# Side-chain chemistry at a nanobody interface with a NifX-family protein

A protein surface that mixes charged side chains with small residues and exposed backbone poses a problem of compensation. A binder must displace water from polar groups and replace the lost hydrogen bonds, while burying enough nonpolar surface to hold one orientation. Here the target is a predicted Fe-Mo cluster-binding protein of the NifX family, from Gammaproteobacteria, and the binder is a nanobody (VHH).

Target sequence: MKIAVTSQNRKTVTGHAGRCRRFWIYTVDGGEVADKTLLELSKEESFHDSDSNAPHPLDGVDVLLTGGMGPGLAQRMARKGTEAQVTSETDPDAAIKHYLDSRAG

Starting nanobody: QVQLQESGGGLVQAGGSLRLSCAASGSTFSLYRPGWYRQAPGKEREFVATIFSSGNAFYADSVKGRFTISRDNAKNTVYLQMNSLKPEDTAVYYCAVWAYRGGGDSGREVYWGQGTQVTVSS

In silico complex, binder last:
């Protein structure tokens, strides 16, 4: 499973997903984080500037976590099988842990 | 291989209800991110609803408030309850599942059912 977190400054969760160009990509295996990598988008690849019907670099992720998102982004992601959620966590690692804990019940 | 079988379609008068089912089977299968899509004659296939393992469900604006997606993991089945049906809902409804084929991290694949016809008469 792959989880993307908006992190424009690479340190904290970004408060708005639409124009964000940097994402931490977490690979989760068996409920544990196995890998964390940085994905950097061009300006034209941001959610704001990209065609919602075209292939996108984030099409491979299962979950998107962000501090906030504009109207319709959650639906855009859901159409491609990606769950987008708003998190109150400001640390990307904490956002991932919180998400995984909430699934475990 | 994942196999998806839709059922529950048919002819119904406007204002009526139908419940669609999609049963999934396969050697390494589980319901990973199931969803419903539909295609009316002469139109492109469009998103209807999906439900994530978190329990969060998402709907197209045209069906929000009228359709409810749910899942039964024990039966490996996803449902679409369609209430207050309109002639505009007439379409072939497809179940879809997003799944990984082992080994590769970059490629989620989508598997489609054969479809079930829903016809809403005025």
């Amino acid at each position: 499973m792959k989880i993307a977190v908006t992190s424009q400054n690479r340190k904290t969760v970004t408060g708005h997903a639409g124009r964000c160009r940097r994402f931490w990509i977490y690979t989760v295996d068996g409920g544990e984080v196995a890998d964390k990598t940085l994905l950097e988008l061009s300006k034209e690849e941001s959610f704001h500037d990209s065609d919602s019907n075209a292939p996108h670099p984030l099409d491979g992720v299962d979950v998107l976590l962000t501090g906030g998102m504009g109207p319709g982004l959650a639906q855009r992601m859901a159409r491609k099988g990606t769950e987008a959620q708003v998190t109150s966590e400001t640390d990307p690692d904490a956002a991932i842990k919180h998400y995984l804990d909430s699934r475990a019940g | 291989q994942v196999q998806l079988q839709e059922s529950g379609g048919g002819l119904v008068q406007a204002g009526g209800s139908l419940r669609l089912s999609c049963a999934a089977s396969g050697s390494t299968f589980s319901l990973y991110r199931p969803g419903w899509y539909r295609q009316a004659p002469g139109k492109e296939r469009e998103f209807v609803a999906t439900i994530f393992s978190s329990g969060n469900a998402f709907y197209a604006d045209s069906v929000k408030g009228r359709f409810t997606i749910s899942r039964d993991n024990a039966k490996n089945t996803v449902y679409l309850q369609m209430n207050s049906l309109k002639p505009e809902d007439t379409a072939v409804y497809y179940c879809a599942v997003w799944a990984y084929r082992g080994g590769g991290d970059s490629g989620r694949e989508v598997y489609w059912g054969q479809g079930t016809q829903v016809t809403v008469s005025s």

All structures and binding outcomes are predictions from computer models of the complex, not measurements. Numbering is sequential along each chain and follows no antibody scheme. Each step makes replacements in the reference, the best nanobody so far. The first reference is the starting design, which has no reliable modelled placement on the target.

## The three binding loops

Step 1 combines R33→E in CDR1 with R108→H in CDR3, and computed binding goes down. The pair removes positive charge and adds an acid, but neither design docks reliably, so contacts cannot explain the difference.

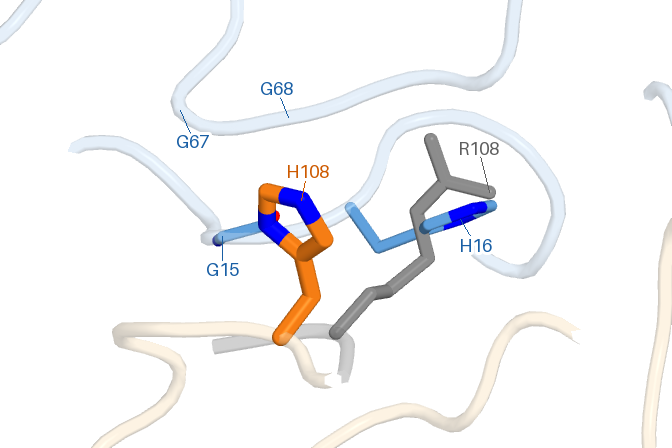
R108→H near target G15, H16, G67 and G68, with the old side chain gray, the new one orange and the target's residues blue. In every panel, a dashed line is a polar contact in that particular model; the text follows the consensus of the predictions, so the two can differ.

Step 2 makes F52→Y and S54→A in CDR2, a pair computed to be unfavorable. One position gains a hydroxyl and the other loses one. The placement stays uncertain, leaving the cause unresolved.

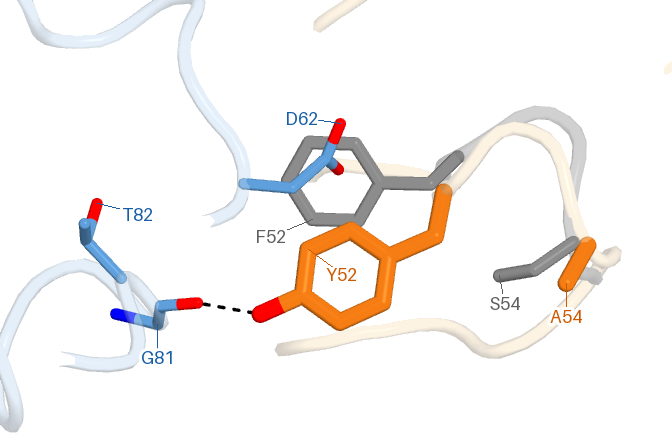
F52→Y and S54→A with target D62, G81 and T82.

In step 3, Y32→N in CDR1 accompanies V110→P in CDR3, and the modelled interface improves. The nanobody now takes a defined position, although neither new residue keeps a contact with the target. The effect may be indirect, since proline restricts the backbone and asparagine replaces a bulky ring, but their contributions cannot be separated. This variant becomes the reference.

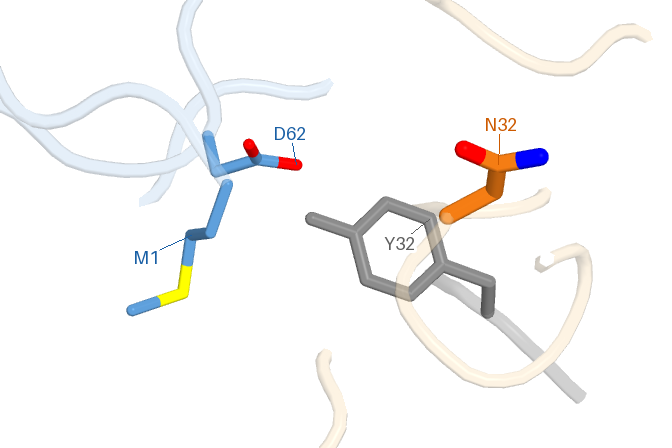
Y32→N with target M1 and D62.

## CDR1 and the surrounding contacts

Step 4 makes P34→A alone in CDR1, and computed binding goes down sharply. Binder P34 has no lasting target contact, yet the variant loses its defined placement. Proline may help shape the loop in this particular sequence, where it follows R33.

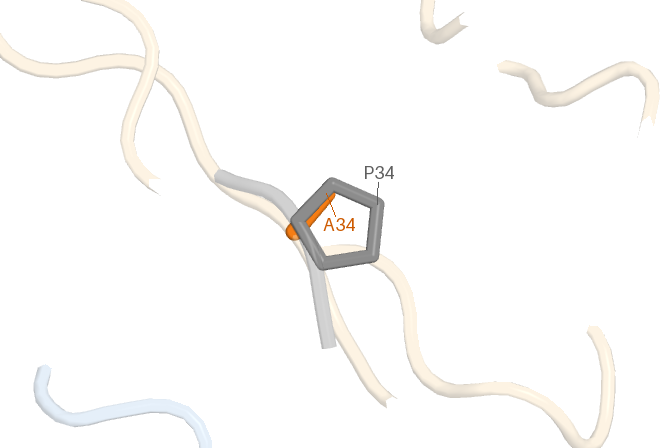
P34→A laid onto the reference pose, with no target residue close enough to be drawn.

With L31→F, R33→K, Y100→Q and S106→T in step 5, the modelled interface deteriorates. In the reference, binder R33 forms a salt bridge with target D62 and hydrogen-bonds to the backbone of target V61 and G81. Binder S106 grazes target H56, while L31 and Y100 have no persistent partner. Lysine keeps the charge but lacks arginine's broad hydrogen-bonding group, one possible reason why this variant cannot be placed reliably.

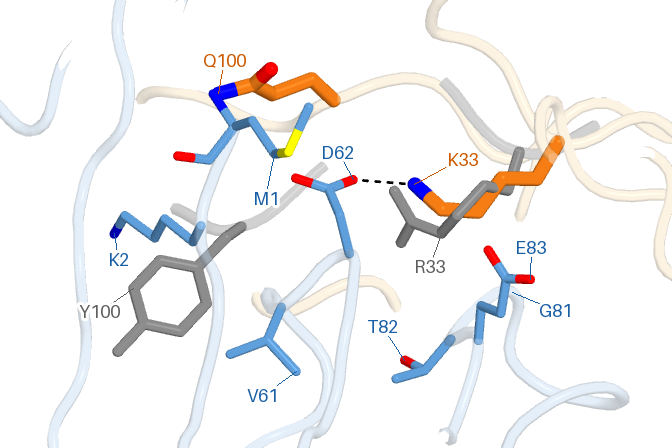
R33→K and Y100→Q with target M1, K2, V61, D62, G81, T82 and E83.

Step 6 pairs S54→A with Y100→V and is computed to be strongly unfavorable. Alanine lacks the hydroxyl through which binder S54 bonds to target E83, and valine removes a large ring from CDR3, albeit one without a stable contact. Either could account for the loss of a defined complex.

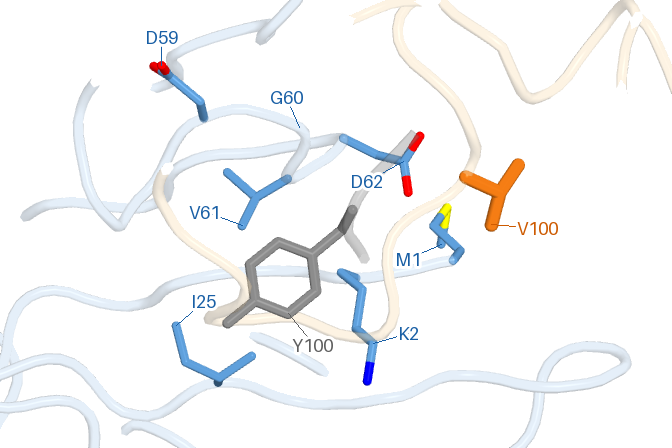
Y100→V laid onto the reference pose, with target M1, K2, I25 and D59 to D62.

After L31→R and F58→L in step 7, computed binding goes down steeply. Binder F58, in CDR2, rests against target A74 and A78, whose small side chains leave room for a flat ring on the helix. Leucine may cover that patch less well, although the new charge at binder position 31 could also be what unsettles the docking.

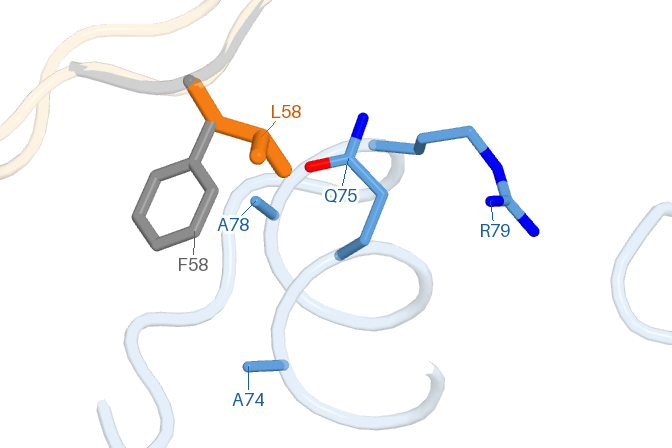
F58→L laid onto the reference pose, with target A74, Q75, A78 and R79.

Step 8 introduces R33→Q and T50→Y, and the modelled interface deteriorates markedly. Glutamine cannot form the salt bridge to target D62. Binder T50, in CDR2, lies against target A78, where a tyrosine may be too large. No dependable complex remains to distinguish these explanations.

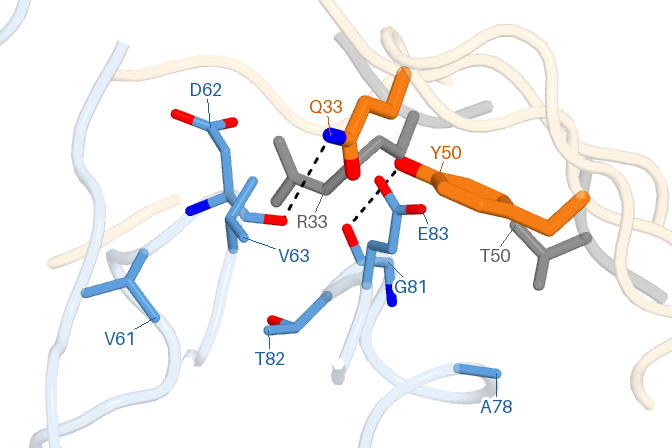
R33→Q and T50→Y with target V61, D62, V63, A78, G81, T82 and E83.

Step 9 makes S106→E in CDR3, leaving computed binding essentially unchanged. The serine's faint contact with target H56 disappears, as does the hydrogen bond from binder R33 to the backbone of target V61. Neither appears decisive, and the reference keeps S106.

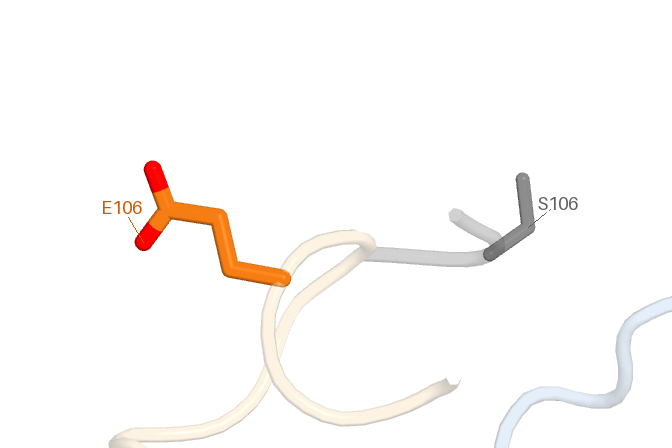
S106→E, with no target residue close enough to be drawn.

In step 10, R33→L alone is computed to be highly unfavorable. Leucine offers neither a charge for target D62 nor a side-chain donor for the backbone of target V61 and G81, and the placement becomes uncertain. This isolated replacement suggests that binder position 33 needs polar chemistry.

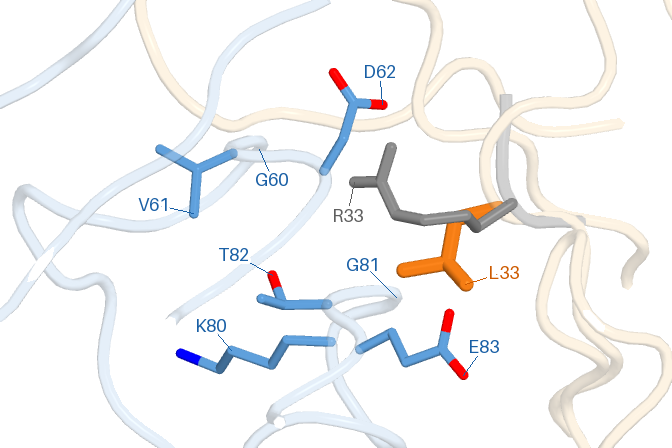
R33→L laid onto the reference pose, with target G60 to D62 and K80 to E83.

## CDR2 and the target helix

Step 11 combines L31→D, R33→M, T50→Y and R108→W, and computed binding goes down by a wide margin. Methionine removes the polar group at binder position 33, and tyrosine again puts bulk beside target A78. Binder L31 and R108 have no regular contacts to lose at this stage. The variant does not dock reliably, and no single cause can be assigned.

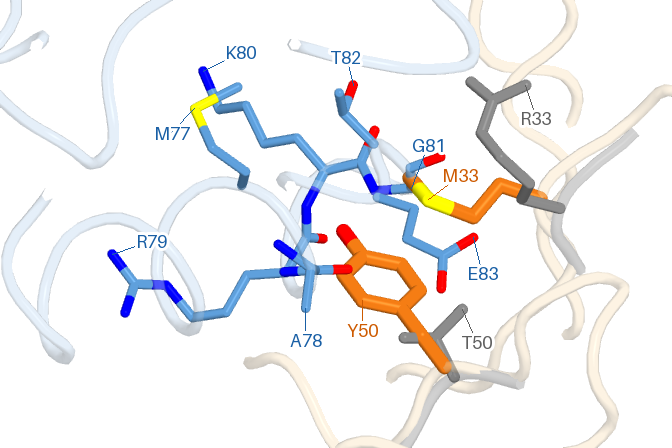
R33→M and T50→Y laid onto the reference pose, with target M77 to E83.

With L31→P and T50→E in step 12, the modelled interface deteriorates severely and has no settled geometry. Glutamate would bring a charge against the methyl group of target A78, where shedding water is costly. Proline could independently distort CDR1.

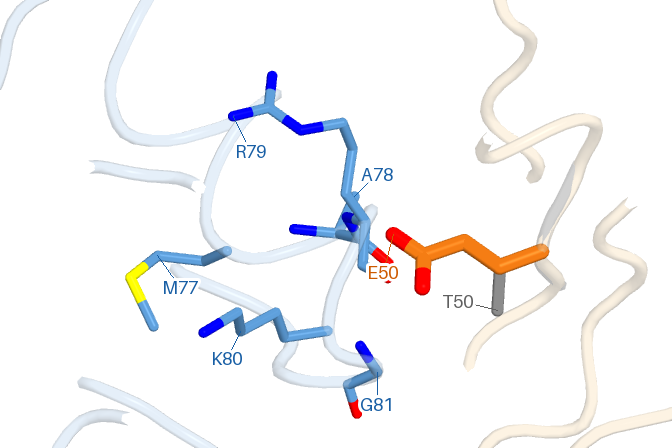
T50→E laid onto the reference pose, with target M77 to G81.

Step 13 makes T50→D, F52→Y, F58→R and Y100→I, a set computed to be very unfavorable. Binder T50, F52 and F58 all meet target A78, and F52 extends across target G81, T82 and E83. Adding charges and a hydroxyl to this largely nonpolar cluster plausibly explains the loss of docking, although the CDR3 replacement may contribute.

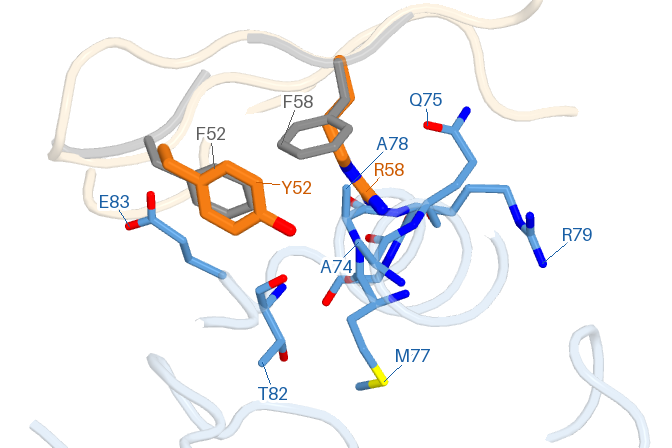
F52→Y and F58→R laid onto the reference pose, with target A74, Q75, M77 to K80, T82 and E83.

## The target loops around D62 and G81

Step 14 makes R33→N alone, and computed binding goes up substantially. The salt bridge to target D62 is gone. Instead, the short amide hydrogen-bonds to the backbone of target D62 and G81 while staying against G81. Binder Y100 gains packing with target I25 and L58, whereas binder W98 loses contact with target G81 and the backbone of binder Y59 loses its bond to target Q75.

A compact polar residue thus seems to suit this spot better than a long cation, perhaps because it satisfies the backbone while leaving room for CDR3. The N33 variant becomes the reference.

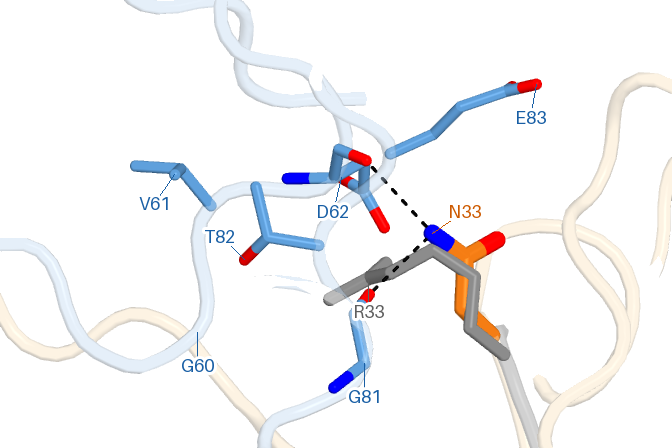
R33→N with target G60, V61, D62, G81, T82 and E83.

In step 15, N33→H, S54→T, Y100→G and G104→A together send computed binding down sharply. Binder Y100 had lain against target K2, I25, L58, G60 and V61, with a backbone hydrogen bond to G60, but glycine only brushes target D62. Histidine keeps the backbone bond to target G81 and loses that to D62. Threonine still bonds to target E83, and binder position 104 remains out of contact.

The nanobody shifts, gaining some contacts but breaking the bonds from binder S53 to target R103 and from binder N56 to target E83. Loss of the tyrosine ring is a likely contributor, though it is not isolated.

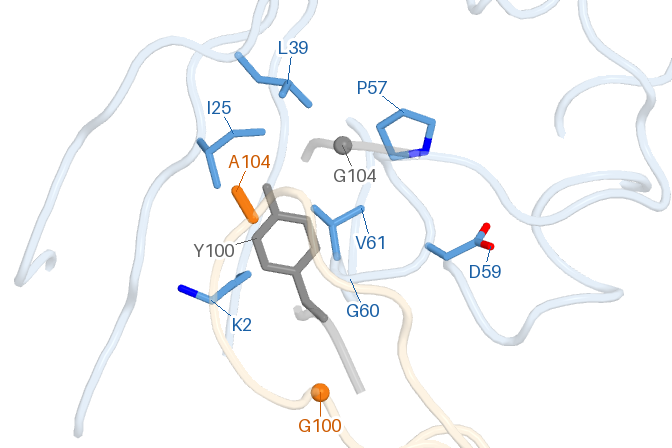
Y100→G and G104→A with target K2, I25, L39, P57, D59, G60 and V61.

Step 16 brings together T28→D, P34→A, F58→Y and E109→Y, and the modelled interface improves. Of these positions, only 58 consistently touches the target, and tyrosine covers target A74, Q75 and A78 as phenylalanine did. The nanobody shifts so that its W98 bonds to the backbone of target K80 and rests on G81, and its Y100 bonds to the backbone of target K2. Binder N33 and F52 lose packing with target G81, and Y100 leaves target I25.

The gain may come from this repositioning, and no single replacement can be credited. P34→A, computed to be damaging alone in step 4, is accommodated in this different background. All four replacements enter the reference.

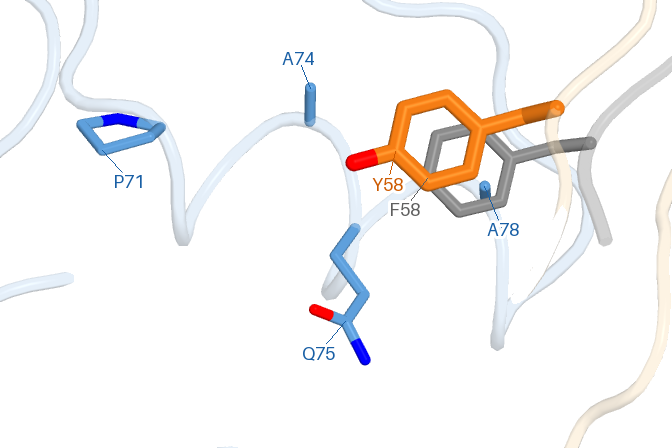
F58→Y with target P71, A74, Q75 and A78.

## The polar and aromatic contacts of CDR2 and CDR3

Step 17 makes S53→D, N56→H, Y100→F and R108→E, which are computed to be strongly unfavorable. In the current reference, binder R108 forms a salt bridge with target D62 and bonds to the backbone of target D59, V61 and G81. Glutamate, with the opposite charge and no donor, keeps none of this.

Binder Y100 lies against target M1, K2 and D62 and hydrogen-bonds to D62 and the backbone of K2 and G60, whereas phenylalanine retains only packing with K2. The bonds from binder positions 53 and 56 to target R103 and E83 also vanish as the nanobody shifts. The loss is probably shared across this polar network.

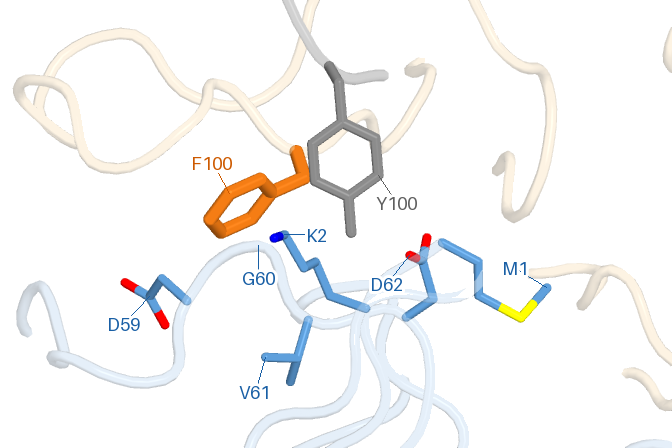
Y100→F with target M1, K2, D59, G60, V61 and D62.

With N33→G, T50→W, F52→Y and W98→D in step 18, computed binding goes down drastically. Glycine removes the amide that bonds to the backbone of target D62 and G81, and aspartate removes the indole lying against target K80 and G81. Tryptophan probably crowds the spot where binder T50 now bonds to the backbone of target A78, beside the altered ring at position 52. The complex is no longer well defined, and the effects cannot be separated.

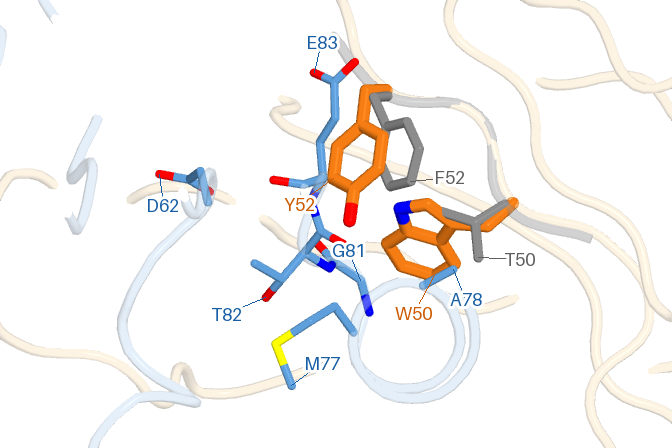
F52→Y and T50→W laid onto the reference pose, with target D62, M77, A78, G81, T82 and E83.

Step 19 pairs T50→I with N56→D, and the modelled interface holds about level. Isoleucine, branched like threonine, trades the backbone bond to target A78 for packing with A78 and G81. Aspartate replaces a hydrogen bond to target E83 with a nearby like charge. Both may be tolerated, or better packing may offset repulsion. The reference is retained.

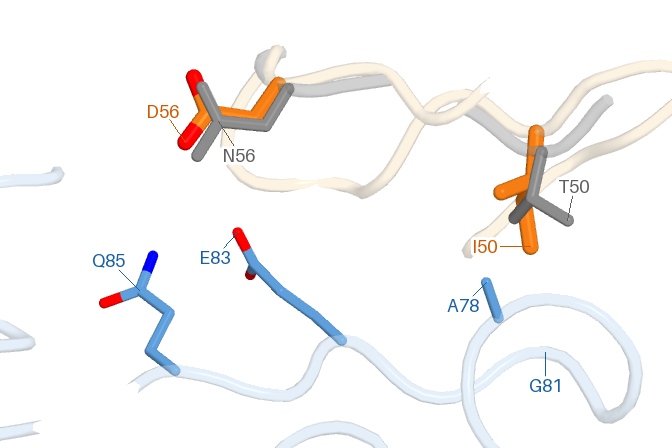
T50→I and N56→D with target A78, G81, E83 and Q85.

## What the predictions favor at this site

The best design is the step 16 variant, carrying T28→D, Y32→N, R33→N, P34→A, F58→Y, E109→Y and V110→P. Its interface is confidently modelled, and its computed binding is far above that of the start.

Final nanobody: QVQLQESGGGLVQAGGSLRLSCAASGSDFSLNNAGWYRQAPGKEREFVATIFSSGNAYYADSVKGRFTISRDNAKNTVYLQMNSLKPEDTAVYYCAVWAYRGGGDSGRYPYWGQGTQVTVSS

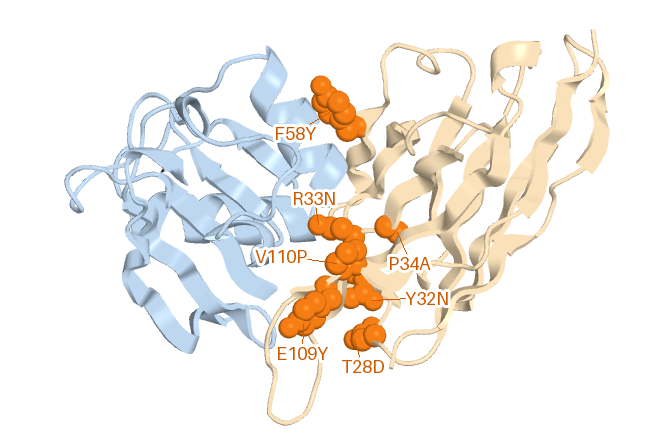
The whole final complex, with the target pale blue, the binder pale orange and the side chains that differ from the start as orange spheres.

The predictions favor a binder that hydrogen-bonds to the target's exposed backbone. The clearest evidence is at binder position 33, where asparagine, reaching target D62 and G81, outperforms arginine, and leucine does much worse. In CDR3, the favored arrangement has W98 against target K80 and G81, Y100 supplying a ring and hydrogen bonds around target K2, G60 and D62, and R108 supplying the positive charge for D62.

Along the target helix, the models favor aromatic cover from binder F47, F52 and Y58 around target A78, with framework Y37 bonding to the backbone of target R79. Binder position 50 accommodates a compact branched residue, threonine or possibly isoleucine. Small polar side chains complete the interface, with binder S53 meeting target R103, and binder S54 and N56 meeting target E83.

The predictions argue against leucine at binder position 33 and, less firmly because those replacements came in groups, against large or charged residues at 50, removal of the rings at 58, 98 and 100, and an acid at 108. Positions without direct contacts also need care, since their computed effects can depend on the rest of the binder.